# Fitting a minibinder to a DUF4440 protein

The surface our binder covers is mostly a sheet of strands, with nonpolar side chains in the middle and charged residues and loops around the rim. It belongs to a DUF4440 domain-containing protein from Roseobacteraceae. The binder, 77 residues long, lays its first and third helices across it.

Target sequence: MRVFALLLALVFPLTAQAQTNDTSNPIIARMAALVDAYNAQDLQAIGAIYHPEAALFAPGEAAILGREAIMQHYADAIAAGATEVQFRTFDIRPSEIMAVEIGETVVQVSGTGVVTRYMHVWEVDGDQILLTRDMYHVLGTQ

Starting binder: SRYDVSRDDLREFFDKLGDFLTSGDEDDLEAVLDYIDSFDPDQKFQLYELFDYKAREFFGEDFYVKLDPRGRRFFIR

Folding the sequences together gives this model.
Amino acid sequence: MRVFALLLALVFPLTAQAQTNDTSNPIIARMAALVDAYNAQDLQAIGAIYHPEAALFAPGEAAILGREAIMQHYADAIAAGATEVQFRTFDIRPSEIMAVEIGETVVQVSGTGVVTRYMHVWEVDGDQILLTRDMYHVLGTQ
Amino acid sequence: SRYDVSRDDLREFFDKLGDFLTSGDEDDLEAVLDYIDSFDPDQKFQLYELFDYKAREFFGEDFYVKLDPRGRRFFIR
């Protein structure tokens, strides 16, 4: 039984490629979890990434305040055809209680790739890492 | 402590920054700069450790010109 379980673990390492990329930096791991939740269209998992008092700042819109309003924003984006996201983190500026992550996404909107540049402010409190301020703007399409 | 910027102070800083991002208004830019100026040099450095020259690239060249038209800089202690 244990030998069989070890053989199964060896057979599945190809499917664990995301773990290799994400485990060296916990902020990148949290962003990957957000992207995975979005790509699964799992609004509850998306909401769990955000701090309850989080704010989202999108270009040309009033600030979106609180976890529930942010979840609705994601629901609206998915309903509008924004259904696949890829990301790259460029830089992380950690402190004792916060980390600022700067990166870029490509969001597929009905077959068009929309490129964004984001700034994420993560609050760090013990083991808990929650997204508290989310800002982005659109760079263009591809 | 008086040397550390609190969570509430950091949240307020990023709220003002986000307000400027969404509006583009000079009043919101002034609010960001005035808030930074309310901190002592060690606290300003803590804010700047969370920002770097890549934050300028995030805002774009047009926002960068607004942020530094009179020598106000995020990275000056």

Every structure and outcome here is computed rather than measured, so the predicted effects on binding may be mistaken. Each trial is made from, and compared with, the best design so far.

## 1. S6M

How does the S6M swap alter the interaction between binder and target? The predicted interaction is greatly diminished. The binder's Ser6, in the loop before helix 1, only grazes the target's Ile97, yet with methionine there no reliable complex emerges. So faint a contact does not explain the loss.

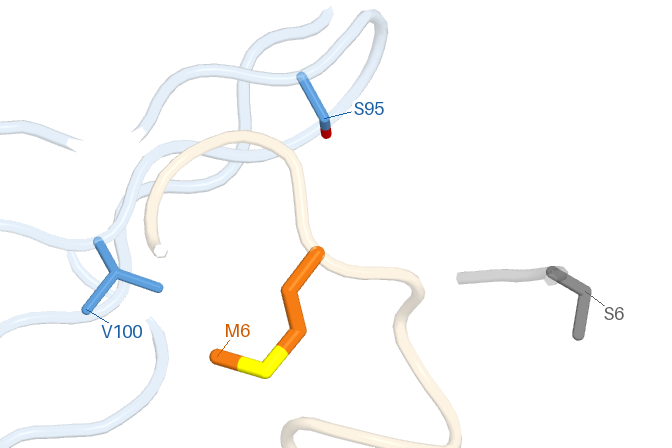
S6M near the target's Ser95 and Val100, with the old side chain gray, the new one orange and target residues blue. In every panel, a dashed line is a polar contact in that particular model; a bond that most other predictions lack is treated as absent in the text.

## 2. F14Y

Does F14Y make the binder less effective? Yes, much less, by prediction. Phe14, on helix 1, nestles among the target's Val100, Met119, Val121, Arg133 and Met135, while the tyrosine variant finds no dependable placement. Tyrosine adds only a hydroxyl, which may be costly to bury in such a greasy patch.

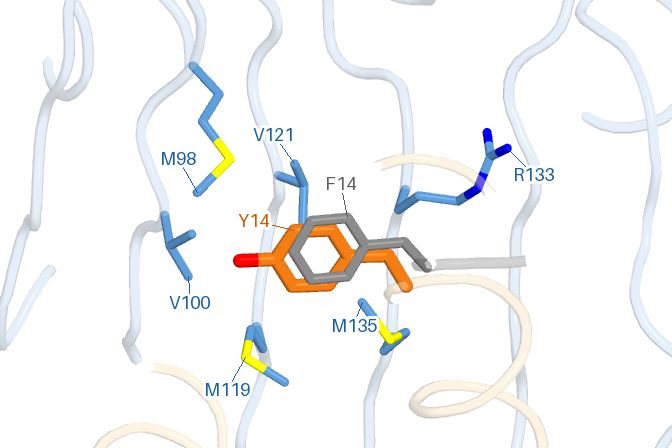
F14Y among the target's Met98, Val100, Met119, Val121, Arg133 and Met135.

## 3. T22M

Is binding preserved in the T22M variant? No, it is expected to fall. Thr22, on helix 1, rests against the target's Phe57. Methionine also reaches Ala58 and Pro59, but the binder's Leu21 loses the target's Met135. The longer side chain may unsettle its neighbor's fit.

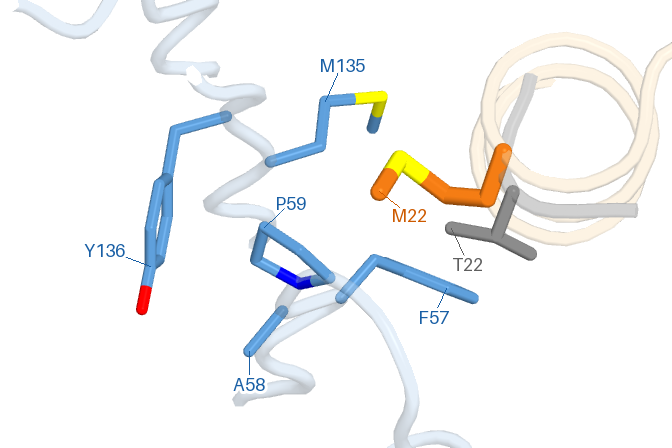
T22M beside the target's Phe57, Ala58, Pro59 and Met135.

## 4. F14S, F51V and K54F

What do F14S, F51V and K54F together do to the interaction? They are predicted to diminish it. Of Phe14's target partners, Ser14 keeps only Arg133. On helix 3, Val51 loses the contact Phe51 makes with the target's Met119, while Phe54 trades Lys54's Asp91 contact for Val100 and Met119, keeping Ile102. The new ring may not make up for the two removed, though no swap can be singled out.

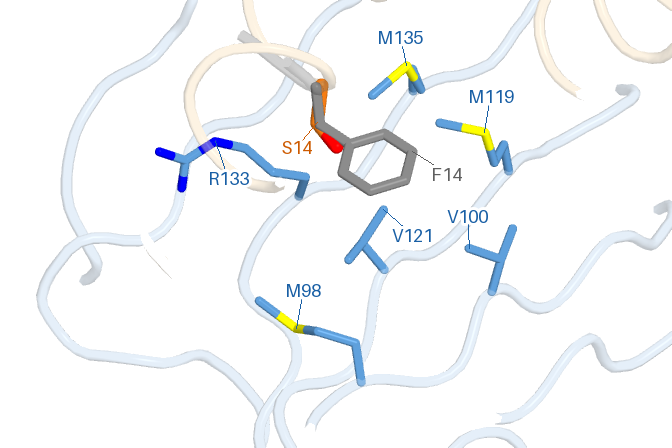
F14S facing the target's Val100, Met119, Val121, Arg133 and Met135.

## 5. F59L

Is the binder less effective with F59L? No, it is modelled as about equally effective. Phe59, on helix 3, just brushes the target's His137, and leucine makes no lasting contact. The ring seems to add little, and we keep the starting design.

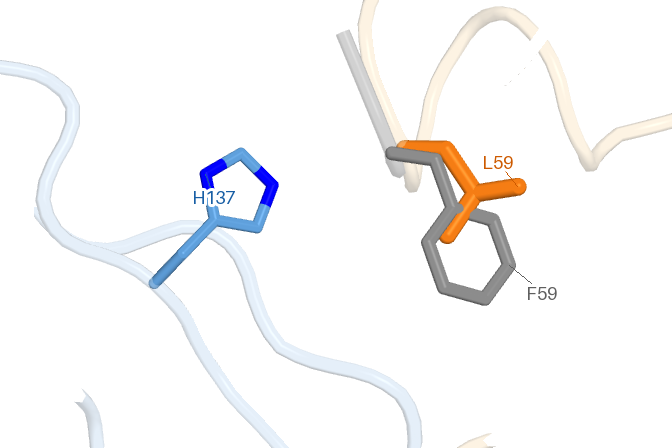
F59L near the target's His137.

## 6. D52Y

Does binding hold up with D52Y? No, predicted binding is reduced. Neither aspartate nor tyrosine at this helix 3 position steadily touches the target. Elsewhere, the binder's Glu49 gains a salt bridge to the target's Arg93, and its Phe58 loses Arg117, so the effect is probably indirect.

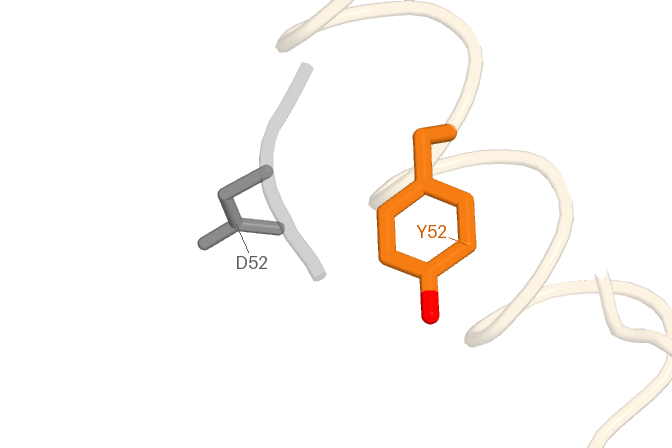
D52Y, with no target residue close enough to be drawn.

## 7. L10I

How does L10I change the interaction? It leaves the predicted interaction essentially unaltered. Leucine and isoleucine at this helix 1 position both lean on the target's Ile97 and Met98, which apparently accept either nonpolar shape. The swap is not carried forward.

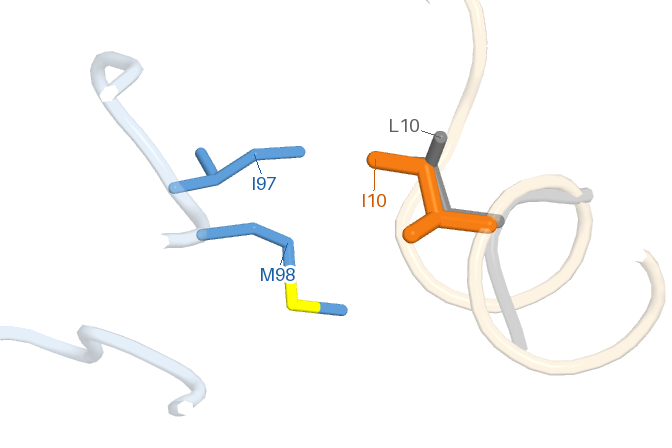
L10I against the target's Ile97 and Met98.

## 8. R7D, D19L and E49K

Do R7D, D19L and E49K make the binder less effective? Yes, far less in the prediction, with no convincing complex. Arg7, on helix 1, lies against the target's Ile97, hydrogen-bonds to the backbone of Ile97 and Val124, and forms a salt bridge with Glu123. Aspartate cannot donate those bonds and would repel Glu123. The binder's Asp19 and Glu49 only skim the target, making R7D the likeliest cause, though it is not isolated.

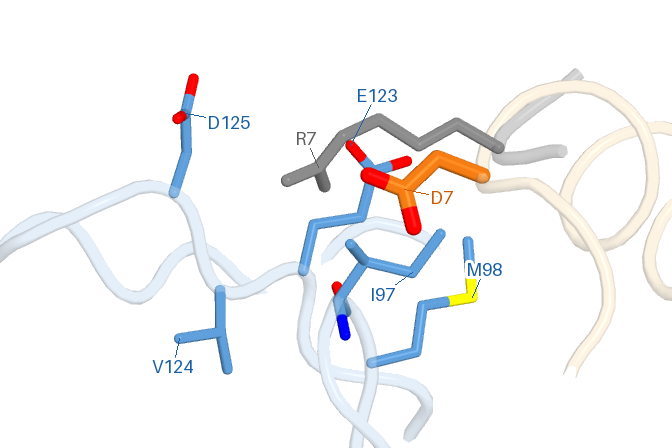
R7D beside the target's Ile97, Glu123, Val124 and Asp125.

## 9. R7E, L10R and L17V

Is binding preserved with R7E, L10R and L17V? No, it is predicted to drop sharply, and the binder has no settled position. Glu7 would bring negative charge toward the target's Glu123, Arg10 would put a charge against nonpolar Ile97 and Met98, and Val17 shortens a side chain that touches Met135. Any of these could contribute.

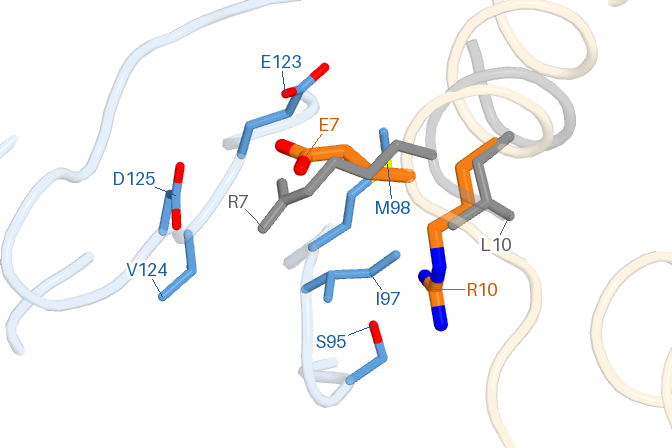
R7E and L10R near the target's Ile97, Met98, Glu123 and Val124.

## 10. F14Y, E57Q and F59S

How do F14Y, E57Q and F59S affect the interaction? The computed interaction is severely diminished, with no trustworthy arrangement. The binder's Glu57 and Phe59 have only glancing contacts, with the target's Arg117 and His137 respectively. F14Y does similar damage alone in trial 2, so it could account for this result.

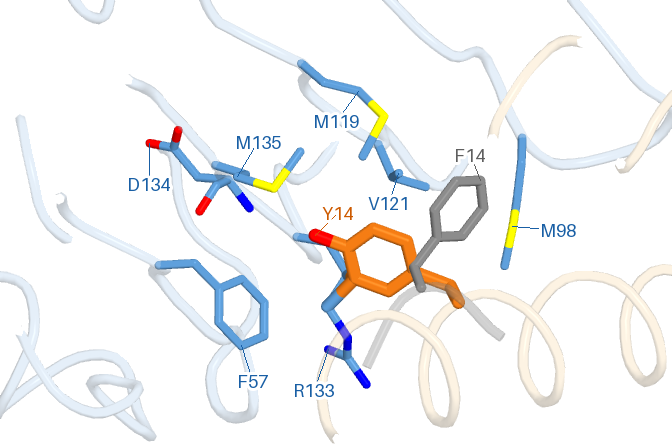
F14Y among the target's Phe57, Met119, Val121, Arg133 and Met135.

## 11. R7N

Does R7N render the binder less effective? Yes, it is predicted to be far less effective, and no reliable complex forms. Asparagine can donate hydrogen bonds, but it is short and neutral. This lone swap suggests that position 7 needs reach, positive charge or both to engage the target around Ile97 and Val124.

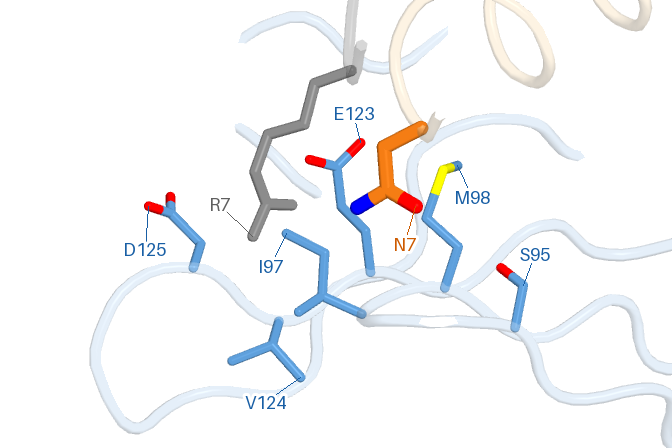
R7N near the target's Ile97, Glu123 and Val124.

## 12. T22V

Is binding preserved in the T22V variant? It is preserved and, by prediction, improved. Valine sits on the target's Phe57 as threonine does, with a methyl in place of the hydroxyl. That probably suits the aromatic ring better, without methionine's extra length. This becomes the best design so far.

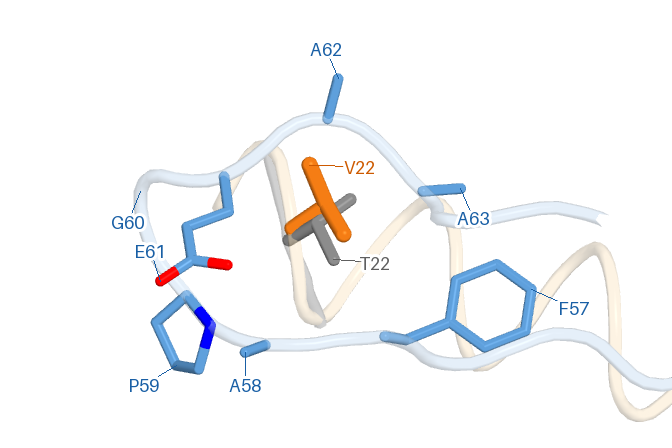
T22V beside the target's Phe57, Ala58, Pro59 and Gly60.

## 13. R7K, D15G and L17I

What happens to the interaction with R7K, D15G and L17I? In the prediction, it stays about the same. Lys7 loses the salt bridge to the target's Glu123 but still lies on Ile97 and bonds to Val124's backbone, consistent with a need for a long, positive side chain. Gly15 gives up Asp15's salt bridge to the target's Arg133, and Ile17 hardly reaches Met135. These losses seem tolerable in combination, but none of the swaps is kept.

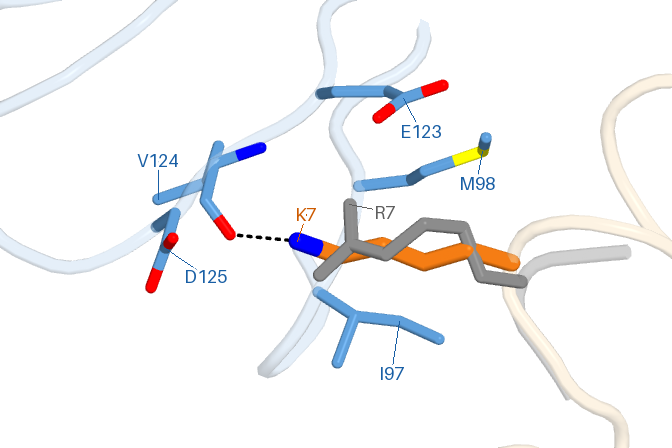
R7K near the target's Ile97, Glu123 and Val124.

## 14. R11S, D15Q and L21Y

Is the binder less effective with R11S, D15Q and L21Y? Yes, it is expected to be. On helix 1, Ser11 forfeits Arg11's salt bridges to the target's Glu53 and Glu123 and its hydrogen bond to His51. Gln15 holds Arg133 by a hydrogen bond instead of a salt bridge. Tyr21 keeps Leu21's contact with Phe57 but exchanges Pro59 and Met135 for Tyr136 and His137. The lost charge pairs may matter, though the effects cannot be separated.

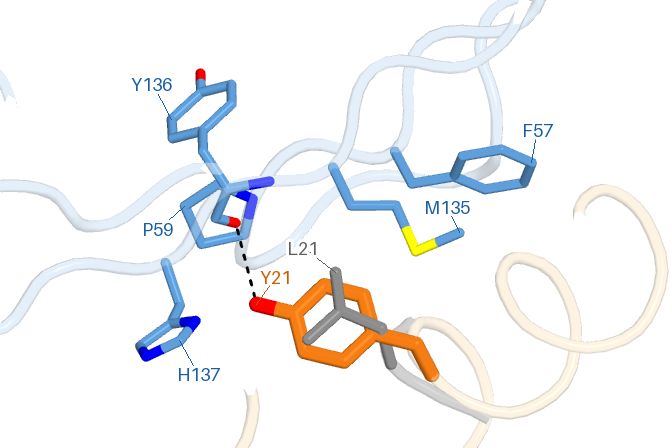
L21Y among the target's Phe57, Pro59, Met135, Tyr136 and His137.

## 15. F59R

Does binding hold up with F59R? No, predicted binding falls steeply. Arginine touches the target's His137 more fully than phenylalanine does, but along helix 3, Phe51 loses the target's Met119 and Lys54 stops packing on Asp91 and Arg93. The helix may sit differently, though the contacts hardly explain so large a drop.

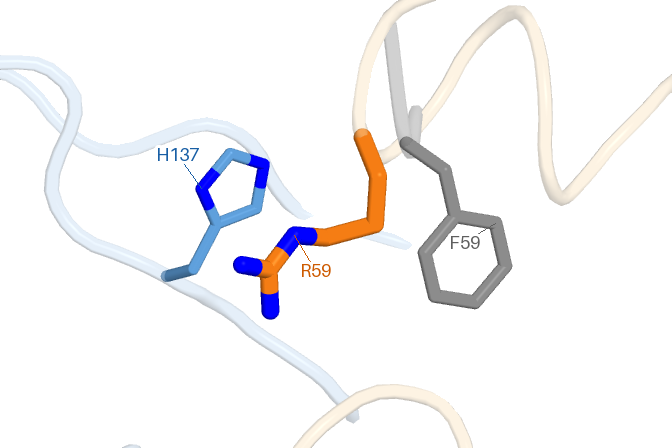
F59R beside the target's His137.

## 16. D4Y, Q43V and K54S

How do D4Y, Q43V and K54S alter the interaction? The predicted interaction is enhanced. D4Y removes a negative charge from a binder loop near the target's Glu96. K54S gives up a salt bridge to the target's Asp91 but also removes a positive charge beside Arg93, and the serine rests on Met119. Neither Tyr4 nor Val43, on helix 3, steadily touches the target. Relief of repulsion is plausible, but the credit belongs to the set, and all three enter the best design so far.

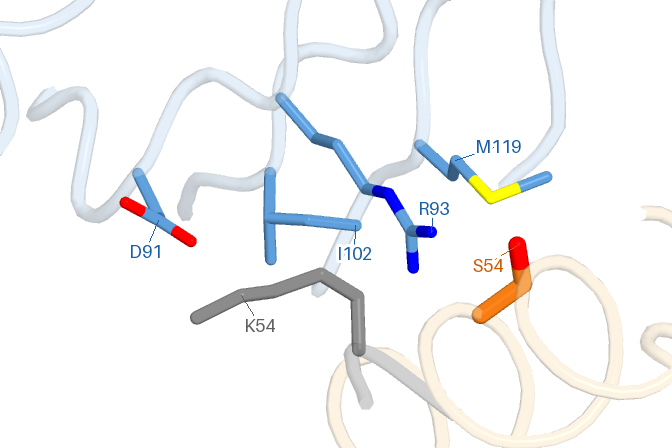
K54S near the target's Asp91, Arg93, Ile102 and Met119.

## 17. F59R

Does F59R make this updated binder less effective? No, it is modelled as about equally effective, and the swap is not kept. Arg59 again lies against the target's His137, while the binder's Leu17 and Leu21 lose Met119. The contrast with trial 15 suggests that a swap's effect depends on the rest of the binder, perhaps here on nearby position 54.

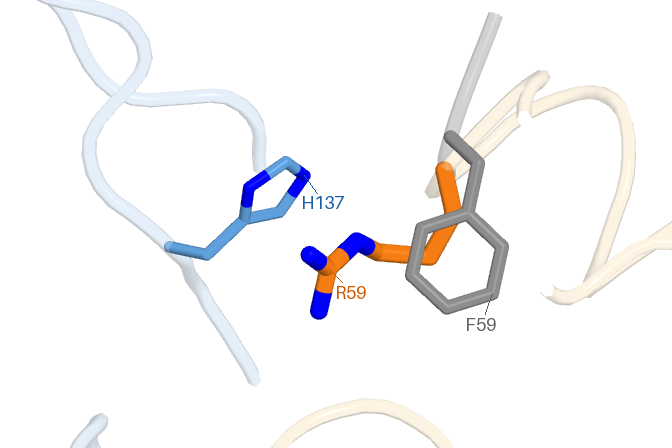
F59R and the target's His137.

## 18. L50Y

Is binding preserved in the L50Y variant? Yes, and it is predicted to improve. Leu50, on helix 3, only grazes the target's Arg93 and Val100, whereas tyrosine presses on both and hydrogen-bonds to Arg93. A ring with a polar tip seems well suited to this border between nonpolar and charged surface. The swap is carried forward.

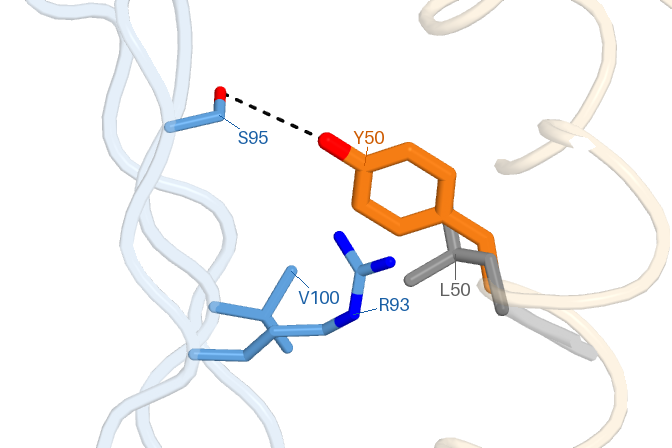
L50Y beside the target's Arg93, Ser95 and Val100.

## What this target wants

The best design overall carries D4Y, T22V, Q43V, L50Y and K54S. It is predicted to bind far better than the starting design, with a confidently modelled interface.

Final binder: SRYYVSRDDLREFFDKLGDFLVSGDEDDLEAVLDYIDSFDPDVKFQLYEYFDYSAREFFGEDFYVKLDPRGRRFFIR

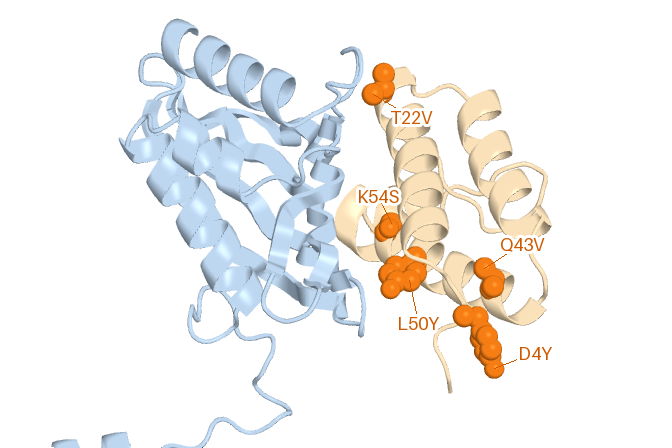
The whole final complex, with the target pale blue, the binder pale orange and side chains that differ from the start as orange spheres.

On helix 1, the predictions favor a long, positive side chain at position 7 for the target's Ile97 and Val124, leucine or isoleucine at 10, and phenylalanine at 14 in the patch around Met119, Val121 and Met135. Arg11 and Asp15 pair with opposite charges on the rim, although neither is tested alone. Near the target's Phe57, Leu21 supplies nonpolar contact and position 22 does best with compact valine.

On helix 3, they favor tyrosine at 50 for the target's Arg93 and Val100 and, as part of a set, serine at 54. The binder's Glu49 pairs with Arg93, Tyr53 bonds to Asp91, and Phe58, never swapped, spans the strands around Met119 and His137.

The predictions argue against short or acidic residues at 7, tyrosine at 14 and methionine at 22. They also advise care at 6, 52 and 59, where a swap can lower expected binding even though the original residue scarcely meets the target.